How does an antibody grip a surface where arginine, lysine and glutamine side chains lie right beside nonpolar ones? Covering a nonpolar group is usually favorable, but covering a polar one strips away water that something must replace. This is the problem posed by a largely helical site on the GIY-YIG domain of UvrABC system protein C from Coxiella burnetii.

Target sequence: TGSGVYQIQDAQGKVIYVGKARNLQKRVSSYFRRQLDSKTQAMMAQVQSIQTTITRNENEALLLEASFIKQFRPRYNV

Starting antibody Fv: VH: QVQLVQSGAEVKKPGSSVKVSCKASGYTSRNLGTEWVRQAPGQGLEWMGIIIPILRLVDYNQRFKGRVTITADESTSTAYMELSSLRSEDTAVYYCARNEISEDGSRILWGQGTLVTVSS VL: DIVMTQTPLSLSVTPGQPASISCRSSQSLVDDDGDTKLHWYLQKPGQSPQLLIYEVSNRYSGVPDRFSGSGSGTDFTLKISRVEAEDVGVYYCMQSLENPATFGQGTKLEIK

This is the structural model for those sequences.
């Protein structure tokens, strides 16, 4: 699939992580197949849903990601 | 401790179907997704497909497309793999695998395997 | 599909001696984030496969430090510094970069 931004949400609908990818489906599915580090384990223990937004290109994905991080201040973004 | 328990061995005739189940034991497991792998006697490992319910995603090895169906029941933490139009070369041990989250963190779990024998 | 080629297909090793298994992929296994999606599994006789090494060189929990992995791009190696009796089984490399995930043919390790 295409490039864009994804939002990881907990059971209350709160956005707990925002990321971007060149291939959204491949990036998002990787969270479900691999040995995870401790931070990622904690985040994935809370996941209820993941929302994706396709963008025209990687630059738009970068800008949209920055905007969402500012808006939501997600717990698991640095 | 969380374990993946698969349904028991089956003997099937050519042309029939088999449905193998894979259930996570334990009440604290987090169901992330289930992959299916098979192994013919004396042979190597062959990936069959994956289901990730939270993403509503199912993907199959093209070699099995049209004959394999993978489903999941999140309420029972059980995944299923159904293989139709069975042939003798489908005789194999079928494994499920998951990345499960427990109170001790995430773990890569494998089921015990299910022998499916296809013979006339 | 990405083809994974292991050599040798069989090893017979004296206890205490090192062993080395090679795995080559038909294309690079490096993803967009720079992670290399090559993993090693051991299947002991009569058992399900178990993860040994993930992403080239990271030992999975509980795996002894005599197991190590290395390599890059398309060329990978699993080493056992001192083979023990419990290391008997078949070793598989596996890529998870692209679906279908694919395994090498396996390398059977025996004690002589």
């Amino acid at each position: 699939t295409g490039s864009g931004v994804y939002q990881i949400q907990d059971a209350q609908g709160k956005v707990i992580y925002v990321g971007k990818a060149r291939n959204l489906q491949k990036r998002v599915s990787s969270y479900f197949r691999r040995q995870l580090d401790s931070k990622t384990q904690a985040m994935m223990a809370q996941v209820q849903s993941i929302q994706t937004t396709i963008t025209r290109n990687e630059n738009e994905a970068l800008l949209l990601e920055a905007s969402f991080i500012k808006q939501f201040r997600p717990r698991y973004n640095v | 401790q969380v374990q993946l328990v698969q349904s028991g061995a089956e003997v099937k005739k050519p042309g029939s179907s088999v449905k193998v189940s894979c259930k996570a034991s334990g009440y604290t497991s987090r169901n992330l997704g289930t992959e299916w792998v098979r192994q013919a006697p004396g042979q190597g490992l062959e990936w069959m497909g994956i289901i990730i319910p939270i993403l509503r995603l199912v993907d199959y090895n093209q070699r099995f497309k049209g004959r394999v169906t993978i489903t999941a029941d999140e309420s029972t933490s059980t995944a299923y793999m159904e293989l139709s139009s069975l042939r003798s070369e489908d005789t194999a041990v079928y494994y499920c695998a998951r990345n499960e989250i427990s109170e001790d963190g995430s773990r890569i779990l494998w089921g015990q395997g299910t022998l499916v024998t296809v013979s006339s | 599909d990405i083809v994974m080629t292991q050599t040798p297909l069989s090893l017979s090793v004296t206890p205490g001696q090192p062993a080395s298994i090679s795995c080559r992929s038909s294309q690079s296994l490096v993803d967009d984030d720079g992670d290399t999606k090559l993993h090693w599994y051991l299947q002991k006789p009569g058992q399900s496969p178990q993860l040994l090494i993930y992403e080239v060189s990271n030992r999975y929990s509980g795996v002894p430090d005599r197991f190590s992995g290395s390599g890059s791009g398309t060329d990978f190696t699993l080493k056992i510094s001192r083979v023990e009796a419990e290391d008997v089984g078949v070793y598989y490399c596996m890529q998870s970069l692209e679906n279908p995930a694919t395994f090498g043919q396996g390398t059977k390790l025996e004690i002589k």

All structures and binding effects here are inferred by computation, and none is measured. Numbering is sequential along each chain and follows no antibody scheme. Antibody residues are labelled heavy or light, and all others belong to the target. Each mutant is made from, and compared with, the best design so far, called the template.

Q: In CDR-H2, heavy Leu55 lies against Val28, Ser29, Phe32 and Ile50, and heavy Leu57 against Gln25. What does heavy Leu55Trp + Leu57Gln do?

A: It probably ranks worse, so the template stays. The tryptophan reaches Gln25 and Thr52 but leaves Ser29 and Phe32, while the new glutamine only grazes Gln25. The indole may fit this hydrophobic patch poorly, though either mutation could be responsible.

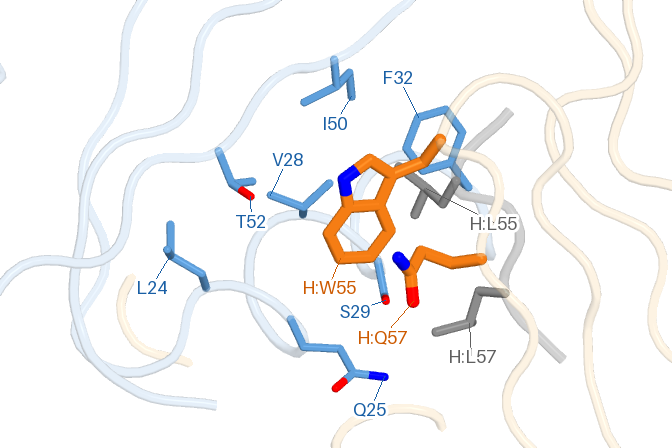
Heavy Leu55Trp + Leu57Gln near Gln25, Val28, Phe32 and Ile50, with old side chains gray, new ones orange and target residues blue. Dashes in these pictures mark polar contacts in a single prediction; the text follows the consensus of the predictions, so the two can differ.

Q: Light Glu98, in CDR-L3, forms a salt bridge with Lys26. How does light Glu98Tyr fare?

A: Predicted binding is weaker. The tyrosine hardly meets Lys26, and CDR-H2 loses contact with Gln25 and Ser29. The likely cost is a charge pair given up with little packing in return.

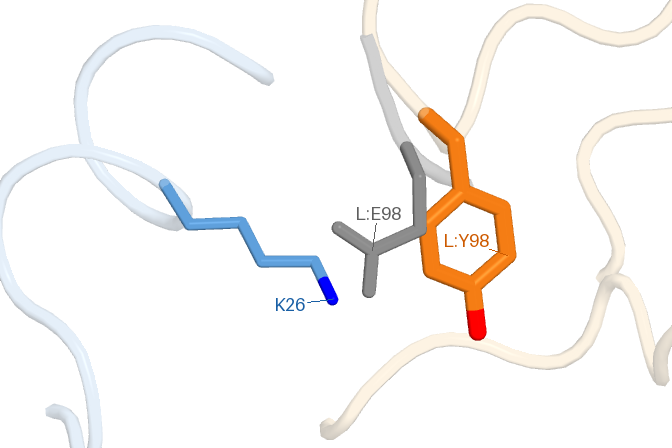
Light Glu98Tyr beside Lys26.

Q: Heavy Arg30, in CDR-H1, just brushes Val47 and Gln48. What follows from heavy Arg30Thr?

A: The ranking is about the same, and arginine stays. Threonine hydrogen-bonds to the Val47 backbone, which may merely repay the cost of displacing water.

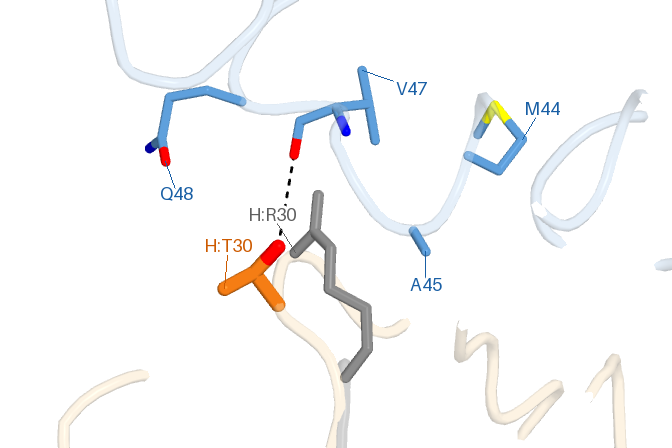
Heavy Arg30Thr with Met44, Ala45, Val47 and Gln48.

Q: Heavy Asn31 and heavy Leu32, in CDR-H1, have no steady target contact, while light Asn99, in CDR-L3, hydrogen-bonds to Arg33. What about heavy Asn31Arg + heavy Leu32Ala + light Asn99Asp?

A: Predicted binding is essentially unchanged, and none is kept. Heavy Arg31 bonds to the backbone of Ala45 and Val47, and heavy Ala32 skims Phe32. Light Asp99 gains a salt bridge with Arg33 as heavy Glu35 loses its own, and light-chain packing on Gln35 is lost, so gains and losses may cancel.

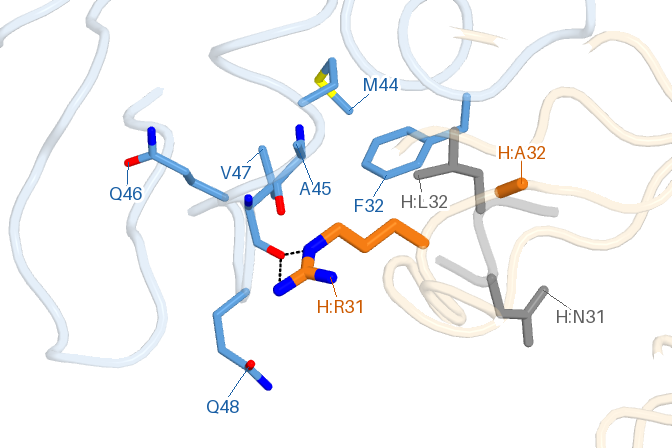
Heavy Asn31Arg + Leu32Ala near Phe32, Ala45 and Val47.

Q: Heavy Ile54, in CDR-H2, rests on Phe32, Val47, Gln48 and Ser49. In CDR-H3, heavy Ile101 meets Met44 and Ala45, and heavy Gly105 grazes Gln41. How does heavy Ile54Ser + Ile101Tyr + Gly105Leu rank?

A: It ranks worse, and the antibody shifts on the target. The tyrosine adds a bond to the Gln35 backbone, but the leucine gains nothing and the serine scarcely reaches Gln48. Lost nonpolar packing at heavy position 54 is a plausible cause, though not isolated.

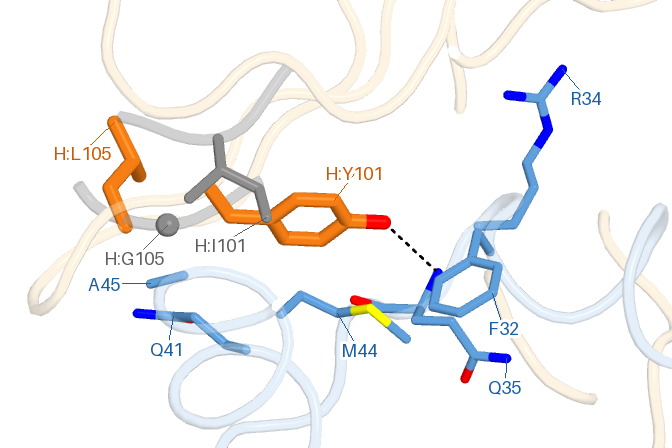
Heavy Ile101Tyr + Gly105Leu near Gln35, Gln41, Met44 and Ala45.

Q: Heavy Ile54 covers Phe32 and Val47 through Ser49, and light Tyr60, in CDR-L2, leans on Gln35. What happens with heavy Ile54Thr + light Tyr60Ala?

A: This mutant ranks far worse. It cannot be placed reliably on the target, so its contacts are unknown. Trimming packing side chains in both chains at once may remove too much support.

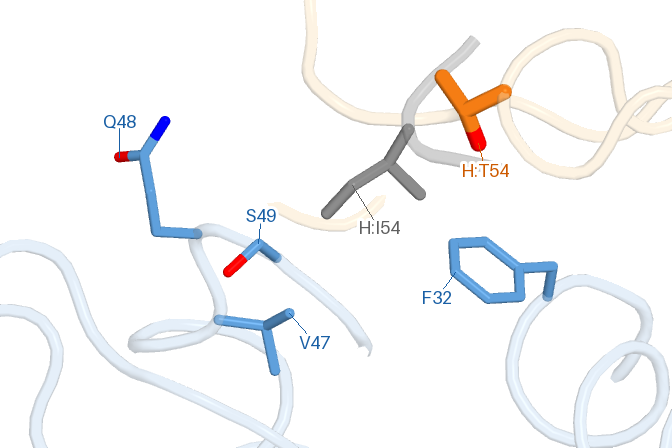
Heavy Ile54Thr with Phe32, Val47, Gln48 and Ser49.

Q: Light Lys37, in CDR-L1, sits near the like charge of Arg34. Heavy Asn31 has no steady partner, and heavy Gly105 skims Gln41. What does heavy Asn31Arg + heavy Gly105Asp + light Lys37Leu do?

A: Predicted binding is stronger, and this becomes the template. Light Leu37 packs against Arg34, which gains a salt bridge with light Asp31. The new heavy residues make only glancing contact, so relief of charge repulsion seems the likeliest reason, although light Lys37Leu is not tested alone.

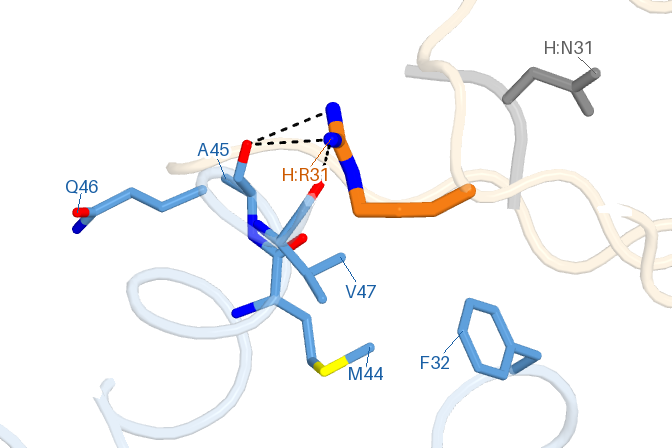
Heavy Asn31Arg near Phe32 and Met44 through Val47.

Q: Heavy Leu32 has no steady contact, whereas heavy Leu55 touches Val28, Ser29, Phe32 and Ile50. How does heavy Leu32Ala + Leu55Ile compare?

A: It ranks worse. The alanine finds no partner, the isoleucine loses Phe32, and the salt bridge from light Asp32 to Arg22 disappears. Branching closer to the backbone may keep isoleucine from filling the space as leucine does.

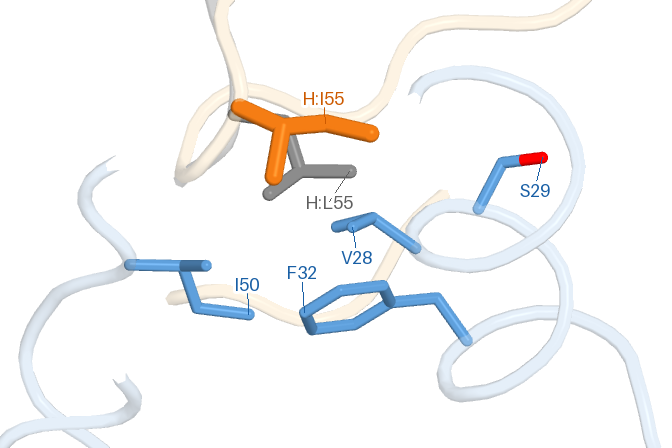
Heavy Leu55Ile among Val28, Ser29, Phe32 and Ile50.

Q: Heavy Ile52, in CDR-H2, sits against Ser29 and Phe32. What is the effect of heavy Ile52Met?

A: Weaker predicted binding results. Methionine keeps only Phe32, the pose moves, and heavy Ile50 and heavy Ile54 lose packing. The stiffer isoleucine probably helps seat the whole loop.

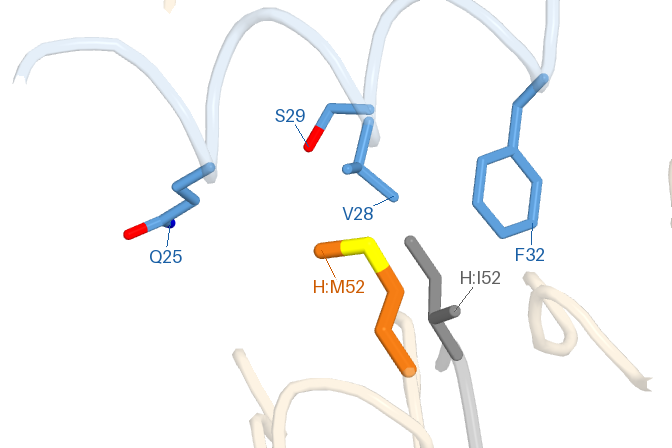
Heavy Ile52Met with Gln25, Val28, Ser29 and Phe32.

Q: Heavy Arg31 brushes Phe32, while heavy Glu103 and heavy Asp104, in CDR-H3, lightly touch the helix bearing Gln41. What about heavy Arg31Met + Glu103Gln + Asp104Tyr?

A: The ranking hardly moves, and the template stays. Methionine makes no steady contact, tyrosine only skims Gln41, and heavy Gln103 bonds to Gln41 through its own backbone. These side chains appear to be peripheral.

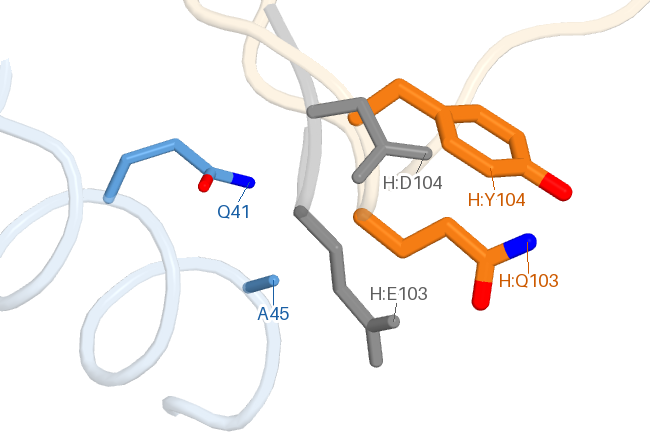
Heavy Glu103Gln + Asp104Tyr near Gln41 and Ala45.

Q: Heavy Gly33, in CDR-H1, has no steady contact, and heavy Ile54 lies on Phe32, Val47, Gln48 and Ser49. How does heavy Gly33Ser + Ile54Leu fare?

A: It ranks better, and both mutations enter the template. Serine packs against Phe32 and hydrogen-bonds to its backbone, while leucine keeps the old contacts except Ser49. The pair plausibly adds a polar anchor while preserving nonpolar cover, but the credit cannot be divided.

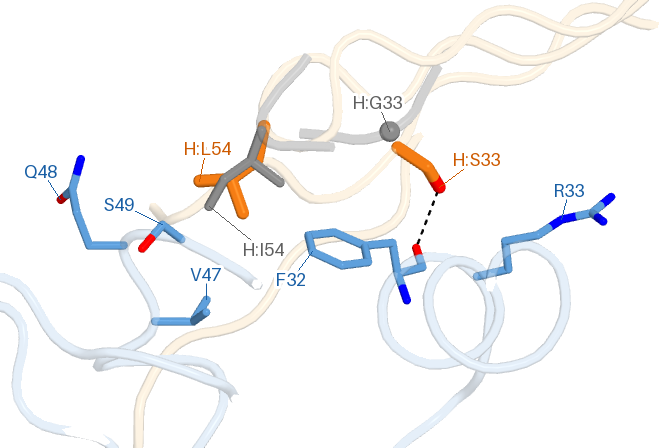
Heavy Gly33Ser + Ile54Leu near Phe32, Arg33, Val47 and Gln48.

Q: Light Glu55, in CDR-L2, forms a salt bridge with Arg34. What does light Glu55Asp do?

A: Predicted binding weakens. The bridge survives, so the local contacts do not explain the result. The shorter side chain may force small adjustments elsewhere, where heavy Ile101 loses Leu36.

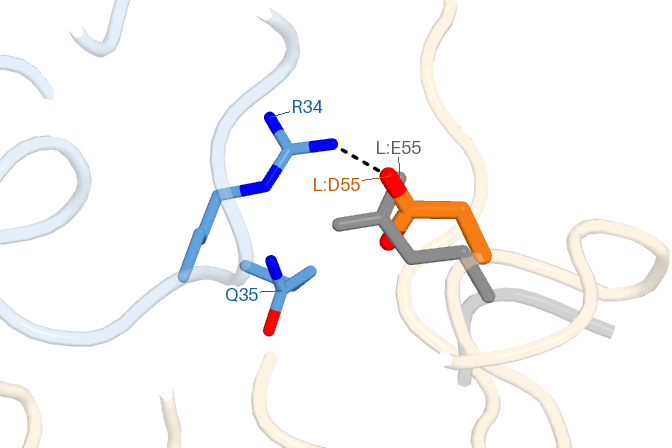
Light Glu55Asp beside Arg34 and Gln35.

Q: Heavy Ile50, in CDR-H2, lies along Arg33. In CDR-L1, light Asp35 and light Leu37 touch Arg34, the aspartate also pairing with its charge. How does heavy Ile50Glu + light Asp35Trp + light Leu37Trp rank?

A: Worse than the template. Heavy Glu50 forms a salt bridge with Arg33, but heavy Glu35 loses its own. Both tryptophans pack against Arg34, which probably fails to make up for the missing aspartate charge.

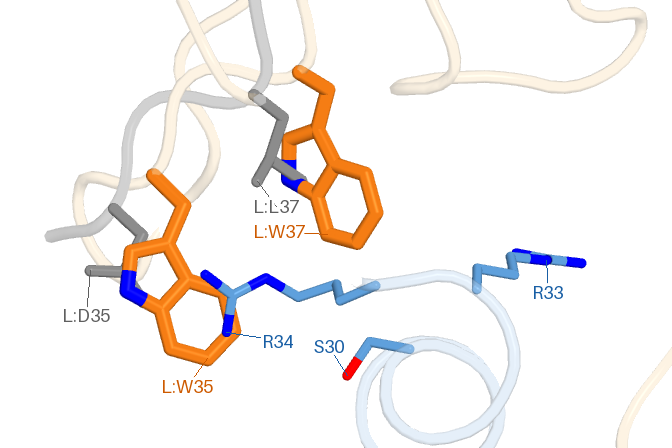
Light Asp35Trp + Leu37Trp with Ser30, Arg33 and Arg34.

Q: Heavy Leu55 now rests on Val28 and Phe32. What follows from heavy Leu55Asn?

A: Predicted binding is far weaker. Asparagine makes only faint contact with the patch. As it is close to leucine in size, this single mutation suggests that the position needs nonpolar character.

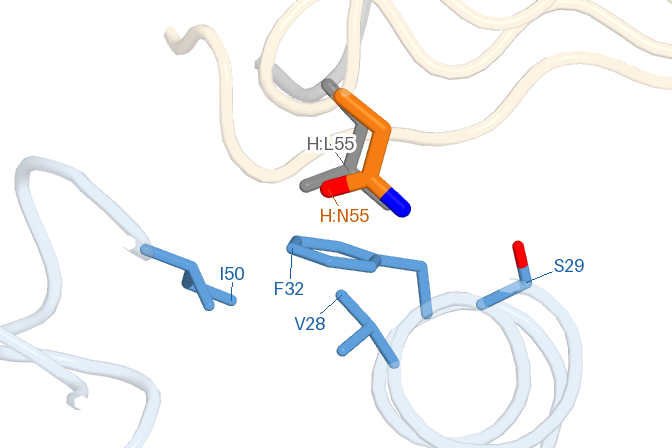
Heavy Leu55Asn among Val28, Ser29, Phe32 and Ile50.

Q: In this template heavy Arg30 hydrogen-bonds to the backbone of Met44, Ala45 and Val47, and light Glu98 pairs with Lys26. What about heavy Arg30Tyr + light Glu98Asp?

A: The mutant ranks worse. Aspartate keeps the salt bridge, but tyrosine has no steady contact. Losing the backbone bonds at this helix end is the likelier cause, though the shorter acid may contribute.

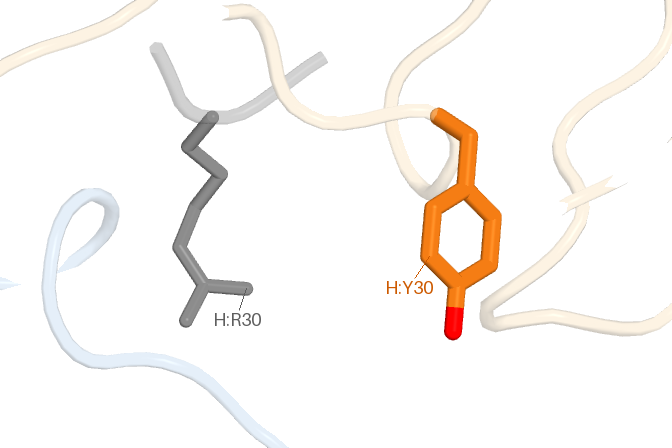
Heavy Arg30Tyr, with the old binder laid onto the new pose and no target residue near enough to draw.

Q: Heavy Arg30 makes those same bonds, and the backbone of heavy Asp105 bonds to Gln41. How does heavy Arg30Lys + Asp105Thr compare?

A: It ranks about level and is not adopted. Lysine only grazes Gln48, and threonine Gln41. However, heavy Arg31 takes over the bonds to Met44 and Ala45, which may cushion the loss.

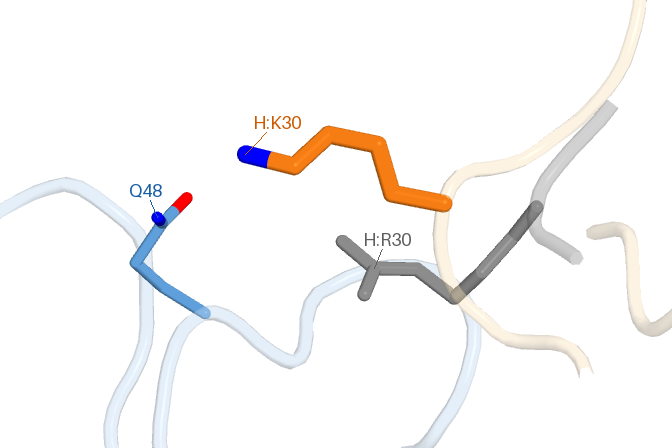
Heavy Arg30Lys near Gln48, with the old binder laid onto the new pose.

Q: Light Asn99 hydrogen-bonds to Arg33. What does light Asn99Asp do by itself?

A: Predicted binding is slightly stronger, and the mutation is kept. The hydrogen bond becomes a salt bridge, while heavy Glu35 again loses its bridge to Arg33. That exchange may explain why the gain is small here and unseen in the earlier combination.

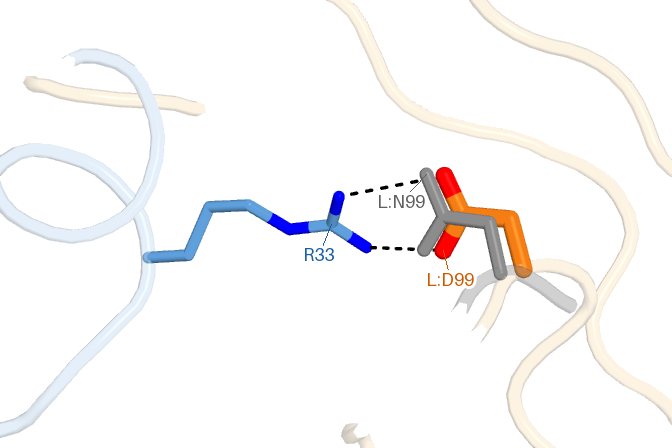
Light Asn99Asp beside Arg33.

This mutant is the best design overall and ranks far better than the start. It carries heavy Asn31Arg + Gly33Ser + Ile54Leu + Gly105Asp and light Lys37Leu + Asn99Asp, and its interface is predicted with confidence.

Final sequence: VH: QVQLVQSGAEVKKPGSSVKVSCKASGYTSRRLSTEWVRQAPGQGLEWMGIIIPLLRLVDYNQRFKGRVTITADESTSTAYMELSSLRSEDTAVYYCARNEISEDDSRILWGQGTLVTVSS VL: DIVMTQTPLSLSVTPGQPASISCRSSQSLVDDDGDTLLHWYLQKPGQSPQLLIYEVSNRYSGVPDRFSGSGSGTDFTLKISRVEAEDVGVYYCMQSLEDPATFGQGTKLEIK

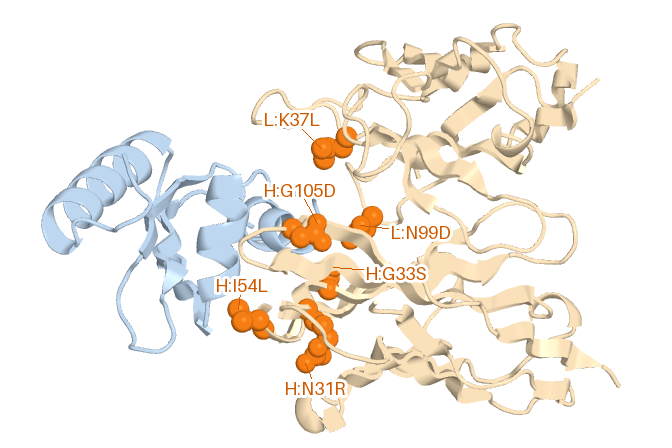
The whole final complex, with the target pale blue, the binder pale orange and side chains that differ from the start as orange spheres.

The predictions favor a binder that meets the nonpolar and charged parts of this site separately. Around Val28, Phe32 and Val47, they favor medium-sized aliphatic side chains: heavy Ile52, heavy Leu54 and heavy Leu55. Nearby target backbone takes hydrogen bonds from heavy Ser33 at Phe32 and from a CDR-H1 arginine at Met44 and Ala45, where heavy Ile101 also packs. Heavy positions 103 to 105 appear more tolerant.

Against the basic residues, the predictions favor acids: light Asp31, light Asp35 and light Glu55 around Arg34, light Asp99 at Arg33, and light Asp33 at Arg27, with neutral light Leu37 alongside Arg34. Light Glu98 also seems worth keeping, although its bridge to Lys26 is not among the final contacts.

The things to avoid are a positive charge beside Arg34, polar side chains on the hydrophobic patch, and aromatic rings in place of salt-bridging acids. Even conservative swaps call for care, since methionine at heavy position 52 and aspartate at light position 55 each weaken predicted binding.